The target is a bacterial thioredoxin-dependent peroxiredoxin.

Target sequence: MTTLKAGDKAPDFKAEDQDGNEIKLSDYKGRKLVLFFYPKASTPGCTAEACNLNENYDKLKEEGYEILGVSADSKKKQQNFKEKYDFQYPLLADEDKKLINAYGVWGPKKFMGKEYEGIHRTTFLIDENGKIEEVISNVKTKEHTDQILK

Starting minibinder: SRRFYERFSRSLLRLMRAFERSRLTPEEFARRLIAILERAVEAARRELPPEKVQEIVELRDHVKEKLREGVTDEDADAMLDRFMDILSALR

The predicted pose of the binder on its target:
């Protein structure tokens, strides 16, 4: 579980999107940001979450939010994922996990009483000044926009 | 265990491609995963230590139980993550 909470400064980052374009947290200054971390591109749950956000893209934009997805998948895997579903937002290929670790979302997971490691599905809502407004740890993939906009 | 890893990683890749092509329901995804896990259990009994065999058997049985109860997209992700973790330890 991440130790980041509402009121914290969002950790800085610089990473490449699915096309190799560099994206930085500072690119979002003046706009709110939905920064969502998902375990693995093109899997059922990750697809449901990403599609929910995409289906509500205009609604989120009207509320002042940009959207940015993150996983440890390669640029090619992120590109394939984005193209398949026509996602209107970038997907960061954080293969070295620098961004993932900075946000504290990599760690032990439990399934059937067994521990293994991976990304804990987490969404950070970041305000116009780069402060965390909310951390959503119990993501409801098919209703994720509702969780964000309450 | 490199051979085991490569064989079953390819099987999972095929399942992922099928999901991408058809967007399988969580139930269909789980049924196909069970088929892979049955083959993995059989191979593991011949090729892997008992502890690793037990990990794969437990996952297969869990997926079967979830299929009876109802499988969500999130369940499917967790099942996939667990199998990938088991396989990565055998690389």
């Amino acid at each position: 579980m991440t130790t980041l909470k509402a009121g914290d400064k969002a950790p800085d980052f610089k990473a490449e999107d699915q096309d190799g374009n560099e994206i930085k947290l500072s690119d979002y200054k003046g706009r709110k940001l939905v920064l969502f971390f998902y375990p693995k591109a093109s899997t059922p749950g990750c697809t449901a979450e990403a599609c929910n956000l995409n289906e509500n893209y205009d609604k989120l934009k009207e509320e002042g939010y940009e959207i940015l997805g993150v996983s440890a998948d390669s640029k090619k895997k992120q590109q394939n994922f984005k193209e398949k579903y026509d996602f209107q937002y970038p997907l960061l290929a954080d293969e070295d996990k620098k961004l993932i670790n900075a946000y504290g979302v990599w760690g032990p997971k439990k399934f059937m009483g067994k521990e293994y490691e991976g990304i804990h599905r987490t969404t950070f809502l970041i305000d116009e000044n780069g402060k965390i407004e909310e951390v959503i740890s119990n993501v409801k993939t098919k209703e994720h926009t509702d969780q964000i906009l309450k | 265990s490199r051979r085991f890893y490569e064989r079953f990683s390819r099987s999972l890749l095929r399942l992922m491609r099928a999901f991408e092509r058809s967007r399988l329901t969580p139930e269909e995804f789980a049924r196909r995963l069970i088929a892979i896990l049955e083959r993995a259990v059989e191979a593991a009994r011949r090729e892997l230590p008992p502890e690793k065999v037990q990990e794969i058997v437990e996952l297969r049985d869990h997926v079967k139980e979830k299929l009876r109860e109802g499988v969500t997209d999130e369940d499917a992700d967790a099942m996939l993550d667990r199998f990938m973790d088991i396989l990565s330890a055998l690389r």

Every structure and binding outcome here comes from prediction, and none has been measured.

## Variant 1

F29K+D73A+D77E sends computed binding far down. In the starting design, binder F29 on helix 2 and D73 on helix 4 both rest against target P44, and D73 forms a salt bridge with target K142. Binder D77, also on helix 4, hydrogen-bonds to target T43 and the backbone of G45 and C46, and pairs with target R121.

After the swaps, the binder cannot be placed reliably. A charge beside the proline, a lost salt bridge or an overlong acid could each be responsible. The starting design remains the incumbent.

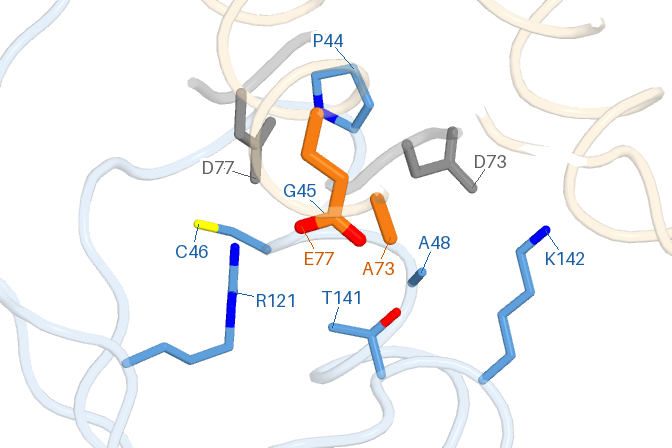
Binder swaps D77E and D73A near target P44, G45, C46, R121 and K142, with old side chains in gray, new ones in orange and target residues in blue. Only one of the repeated predictions is pictured each time, with dashes for its possible hydrogen bonds; the description keeps to bonds found in a majority of the models.

## Variant 2

With D77H alone, the design is predicted to bind far worse. Aspartate offers a compact negative group to the target's T43–C46 stretch and R121, whereas histidine is bulkier and mostly neutral. No dependable binding arrangement emerges, which suggests that the ring cannot stand in for the carboxylate. D77 stays.

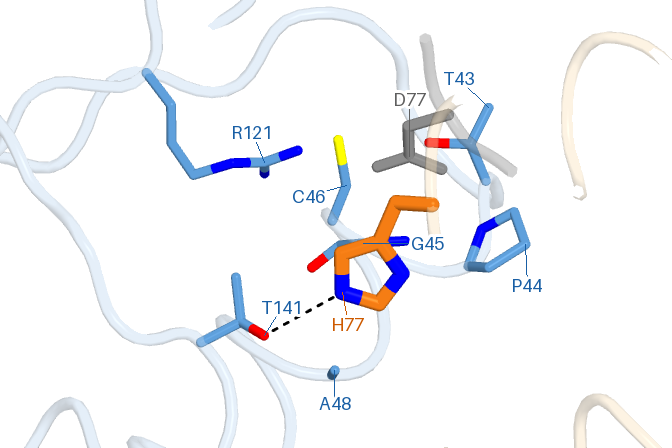
Binder D77H beside target T43, P44, G45, C46 and R121.

## Variant 3

M16Q is computed to be unfavorable. Binder M16, on helix 1, lies against target T43, and with glutamine the binder's position becomes uncertain. The two side chains have similar reach, so the likely cost is putting a polar amide where a nonpolar thioether fits. The incumbent is unchanged.

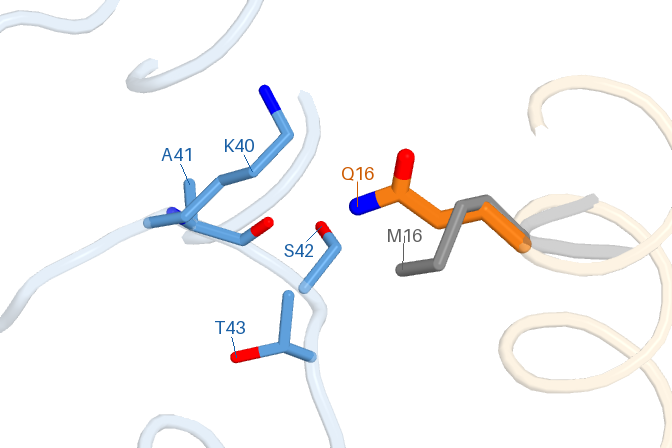
Binder M16Q, laid onto the earlier design's pose, near target K40, A41, S42 and T43.

## Variant 4

Under D77I, the modelled interface deteriorates sharply. Isoleucine's side chain can neither hydrogen-bond to target T43, G45 and C46 nor balance the charge of R121, and the complex has no well-defined geometry. Together with the histidine result, this points to a need for a small acidic group at binder position 77. The swap is dropped.

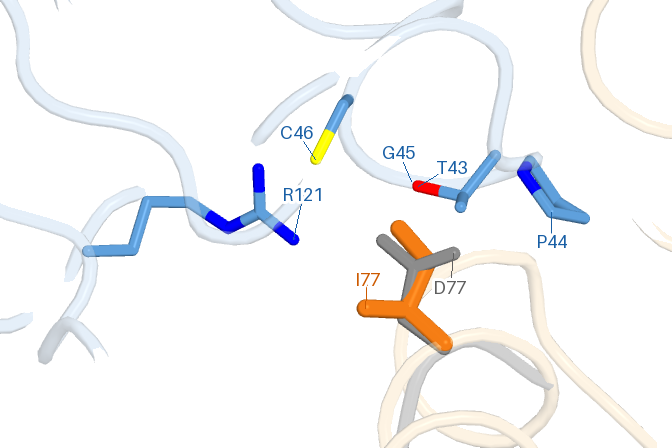
Binder D77I, laid onto the earlier design's pose, with target T43, P44, G45, C46 and R121.

## Variant 5

D81T sends computed binding far up. Binder D81, on helix 4, leans on target Y116. Threonine meets target K40 instead, and the whole binder shifts. Binder F19 moves from target T47 to A48, binder E20 reaches target Y85, and the backbone of binder L24 hydrogen-bonds to target K142. Meanwhile, binder D77 loses its bond to the target's C46 backbone, and binder R82 leaves target K114.

A small neutral residue may let helix 4 seat more comfortably, though so broad a rearrangement makes it hard to credit any one contact. This variant becomes the incumbent.

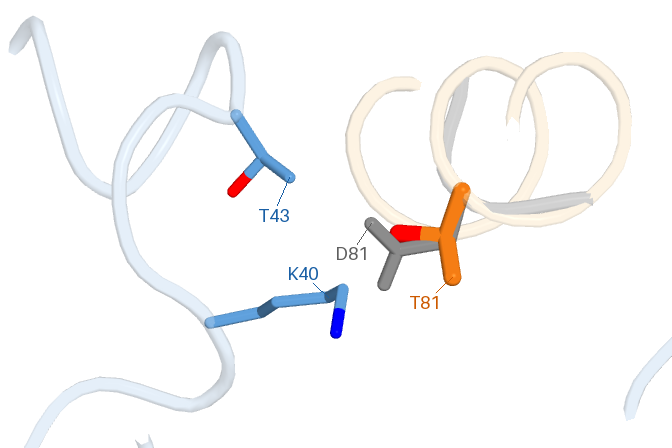
Binder D81T near target K40 and T43, with the old binder laid onto the new pose.

## Variant 6

The A76L variant is predicted to bind worse. Alanine and leucine at this helix 4 position both touch target P44. With leucine, binder D77 regains its bond to the target's C46 backbone, but binder D73 comes away from target G45 and binder L80 from target T43. The larger side chain probably disturbs the close fit of the helix, so A76 is retained.

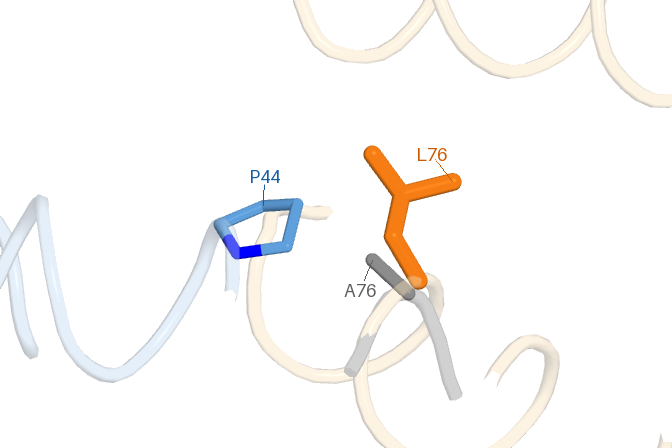
Binder A76L against target P44.

## Variant 7

L13V+E20R+L80E is computed to be strongly unfavorable. On helix 1, binder L13 only grazes target K84, and valine has no lasting contact. Binder R20 keeps the glutamate's contacts with target C51 and Y85 and adds a salt bridge to E55. On helix 4, binder L80 covers target T43 and P44, while glutamate keeps only P44.

Partly burying a charge at position 80 is a plausible cost, but the swaps are not separated. The new salt bridge does not rescue the set, and the incumbent stands.

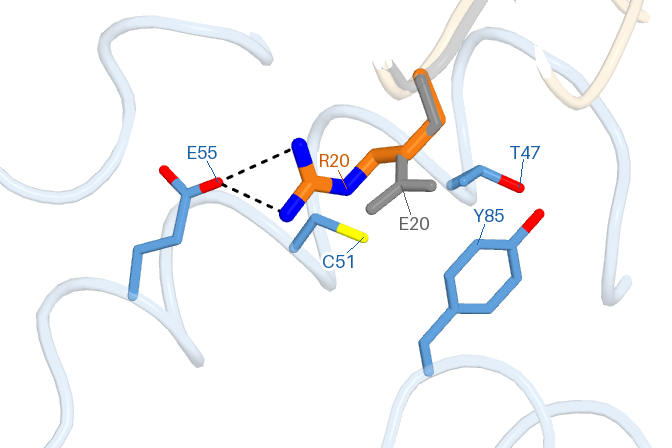
Binder E20R among target T47, C51, E55 and Y85.

## Variant 8

With E20V+E74D+L80Y, the modelled interface improves. Binder position 20 trades target Y85 for T47 while staying on C51. On helix 4, the shorter D74 preserves the salt bridge to target R121, and Y80 covers target T43 and P44 as leucine does.

Elsewhere, binder M16 gains target T47, and binder F19 and R23 turn to target K142, giving up A48 and the E55 salt bridge respectively. Binder L59 leaves target F111. Removing a charge near C51 or laying a ring over P44 could help, but neither is tested alone. All three swaps enter the incumbent.

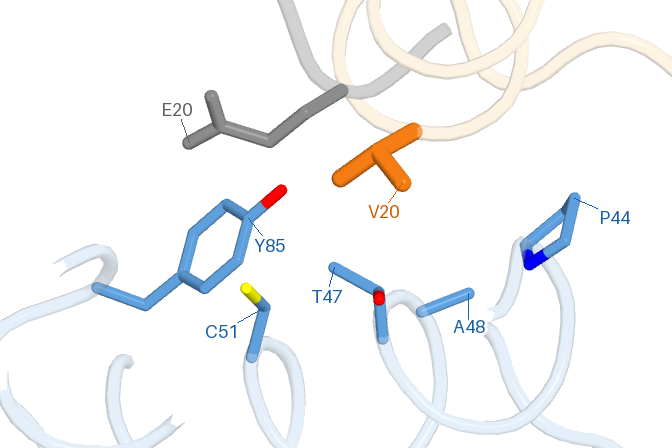
Binder E20V near target P44, T47, A48, C51 and Y85.

## Variant 9

F29L leaves computed binding about level. Leucine keeps this helix 2 position in touch with target P44, although binder F19 and R23 lose target K142 and binder V20 loses target C51. A nonpolar side chain seems sufficient here, with or without a ring. The incumbent keeps F29.

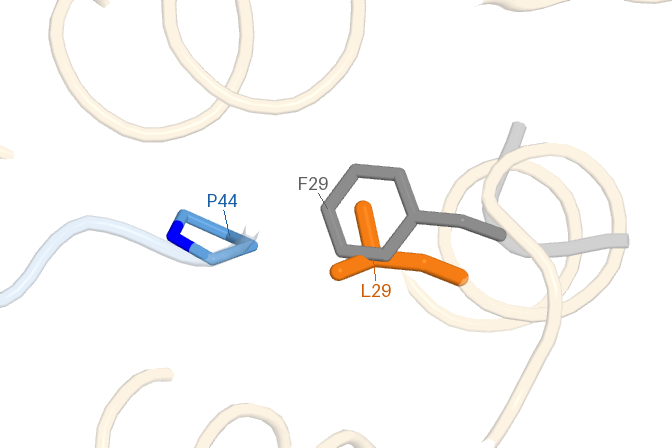
Binder F29L against target P44.

## Variant 10

Computed binding goes up with F19L. On helix 1, phenylalanine touches target P44 and K142, while leucine touches only P44. Around it, binder V20 moves from target T47 to Y85, binder R23 recovers its salt bridge with target E55, and binder A76 settles against P44. The smaller hydrophobic residue may give its neighbors room to fit. F19L is carried forward.

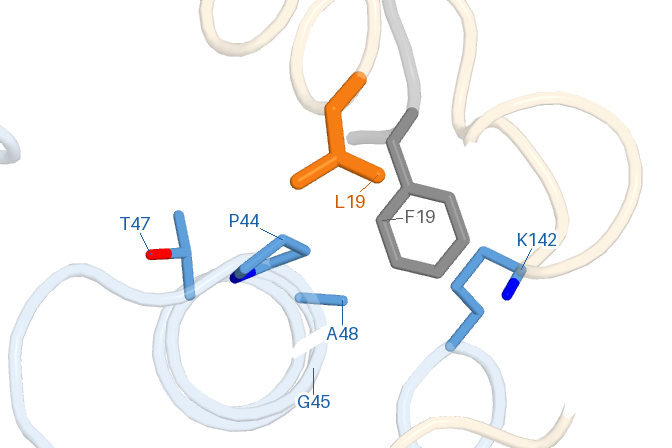
Binder F19L near target P44, G45, T47, A48 and K142.

## Variant 11

M16H makes the modelled interface deteriorate severely. Binder M16 rests on target P44 and T47. Histidine keeps both, touches T43, and hydrogen-bonds to T47 and the S42 backbone. Binder V20 exchanges target C51 and Y85 for T47, binder D73 leaves target G45 and pairs with K142, and binder D77 regains the target's C46 backbone.

These contacts do not readily explain so large a drop. Since glutamine also fares poorly, burying a polar group here may cost more than hydrogen bonds repay. M16 stays.

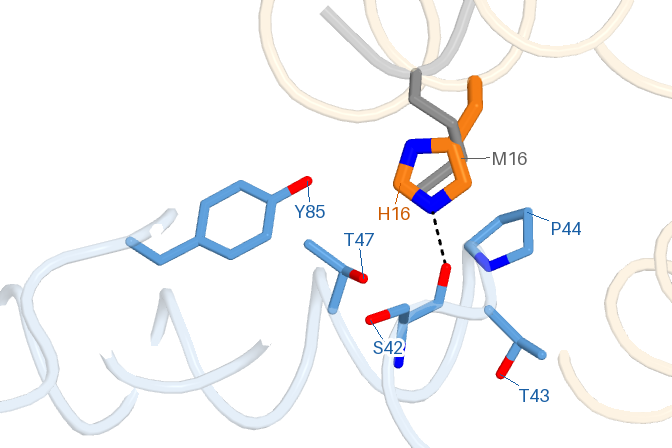
Binder M16H beside target S42, T43, P44, T47 and Y85.

## Variant 12

H62Y is computed to be roughly neutral. From binder helix 3, either ring lies against target F111 and M112, and the other contacts are unchanged. This nonpolar patch appears to accept both flat side chains. The incumbent retains H62.

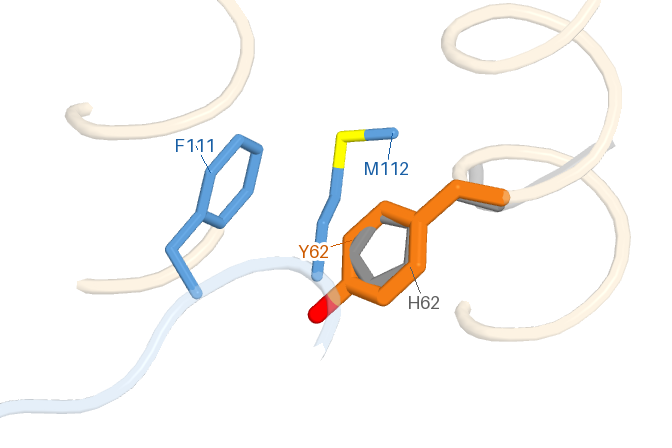
Binder H62Y against target F111 and M112.

## Variant 13

The design carrying A76F is predicted to bind far worse. Phenylalanine touches target P44 just as alanine does, so the contacts alone give no reason. Alongside the milder loss with leucine, the result suggests that there is little room between binder helix 4 and the proline. A76 is kept.

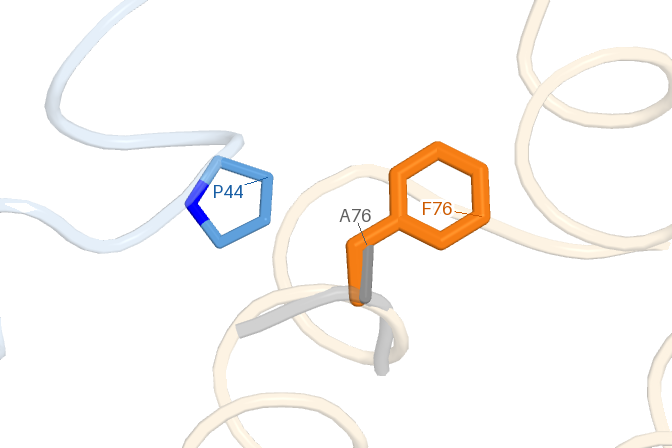
Binder A76F against target P44.

## Variant 14

After M79V, the modelled interface is essentially unchanged. Both methionine and the shorter, branched valine reach target F111 from binder helix 4. Nonpolar contact apparently matters more than exact shape at this spot. The incumbent continues with M79.

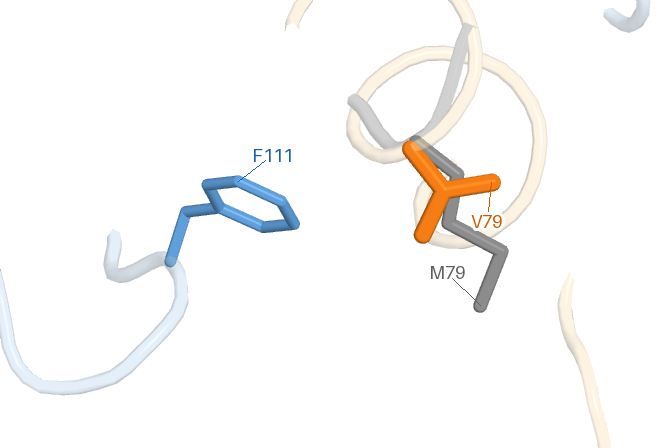
Binder M79V against target F111.

## Variant 15

P26K+D74K+A76L brings computed binding down. Binder position 26, on helix 2, only brushes target K142 as either proline or lysine. D74K removes a salt bridge to target R121, and the lysine finds no stable partner. Binder L76 still meets target P44, and binder M16 gains target T43.

A76L is unfavorable by itself in an earlier incumbent and may account for the loss. Reversing the charge near R121 could contribute, but its share is unknown. None of these swaps is kept.

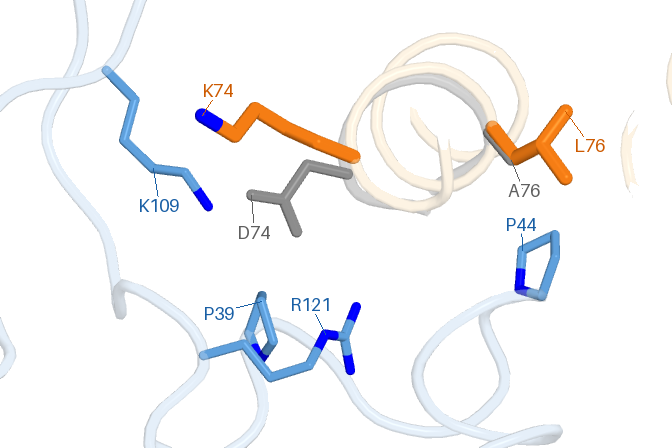
Binder D74K and A76L near target P39, P44, K109 and R121.

## Final design

The best design carries F19L+E20V+E74D+L80Y+D81T and is predicted to bind far better than the start.

Final sequence: SRRFYERFSRSLLRLMRALVRSRLTPEEFARRLIAILERAVEAARRELPPEKVQEIVELRDHVKEKLREGVTDDDADAMYTRFMDILSALR

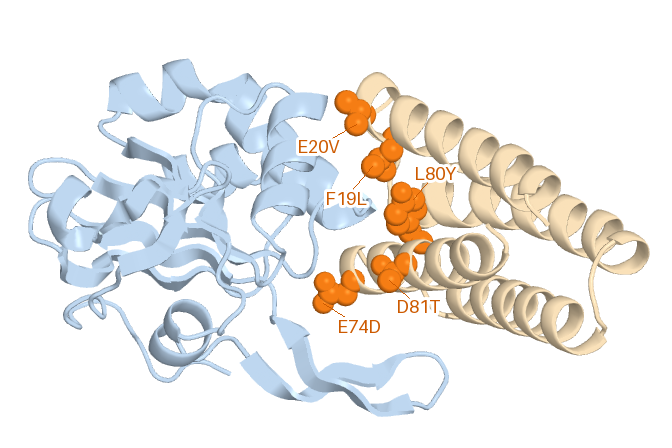
The whole final complex, with the target in pale blue, the binder in pale orange and side chains that differ from the start as orange spheres.

## What the target wants

The predictions favor a binder that fits closely around target T43, P44 and G45. Its polar anchor is an aspartate at binder position 77, bonded to target T43, the G45 backbone and R121. Histidine or isoleucine there is strongly disfavored. Nearby, binder D74 also pairs with R121 and binder D73 hydrogen-bonds to target T141, though neither position is tested alone.

Around target P44, the models prefer nonpolar binder side chains of suitable size: methionine at 16, leucine over phenylalanine at 19, either of those two at 29, and a small alanine at 76. Valine at 20 and tyrosine at 80 belong to a favorable set whose individual effects are unresolved. At binder position 81, near target K40, threonine is strongly preferred to aspartate. The target's F111 and M112 patch is more tolerant, accepting histidine or tyrosine at binder position 62 and methionine or valine at 79.

The predictions argue against replacing binder D77, adding bulk at 76, placing a polar residue at 16 or restoring aspartate at 81. An extra hydrogen bond or salt bridge does not by itself ensure better computed binding.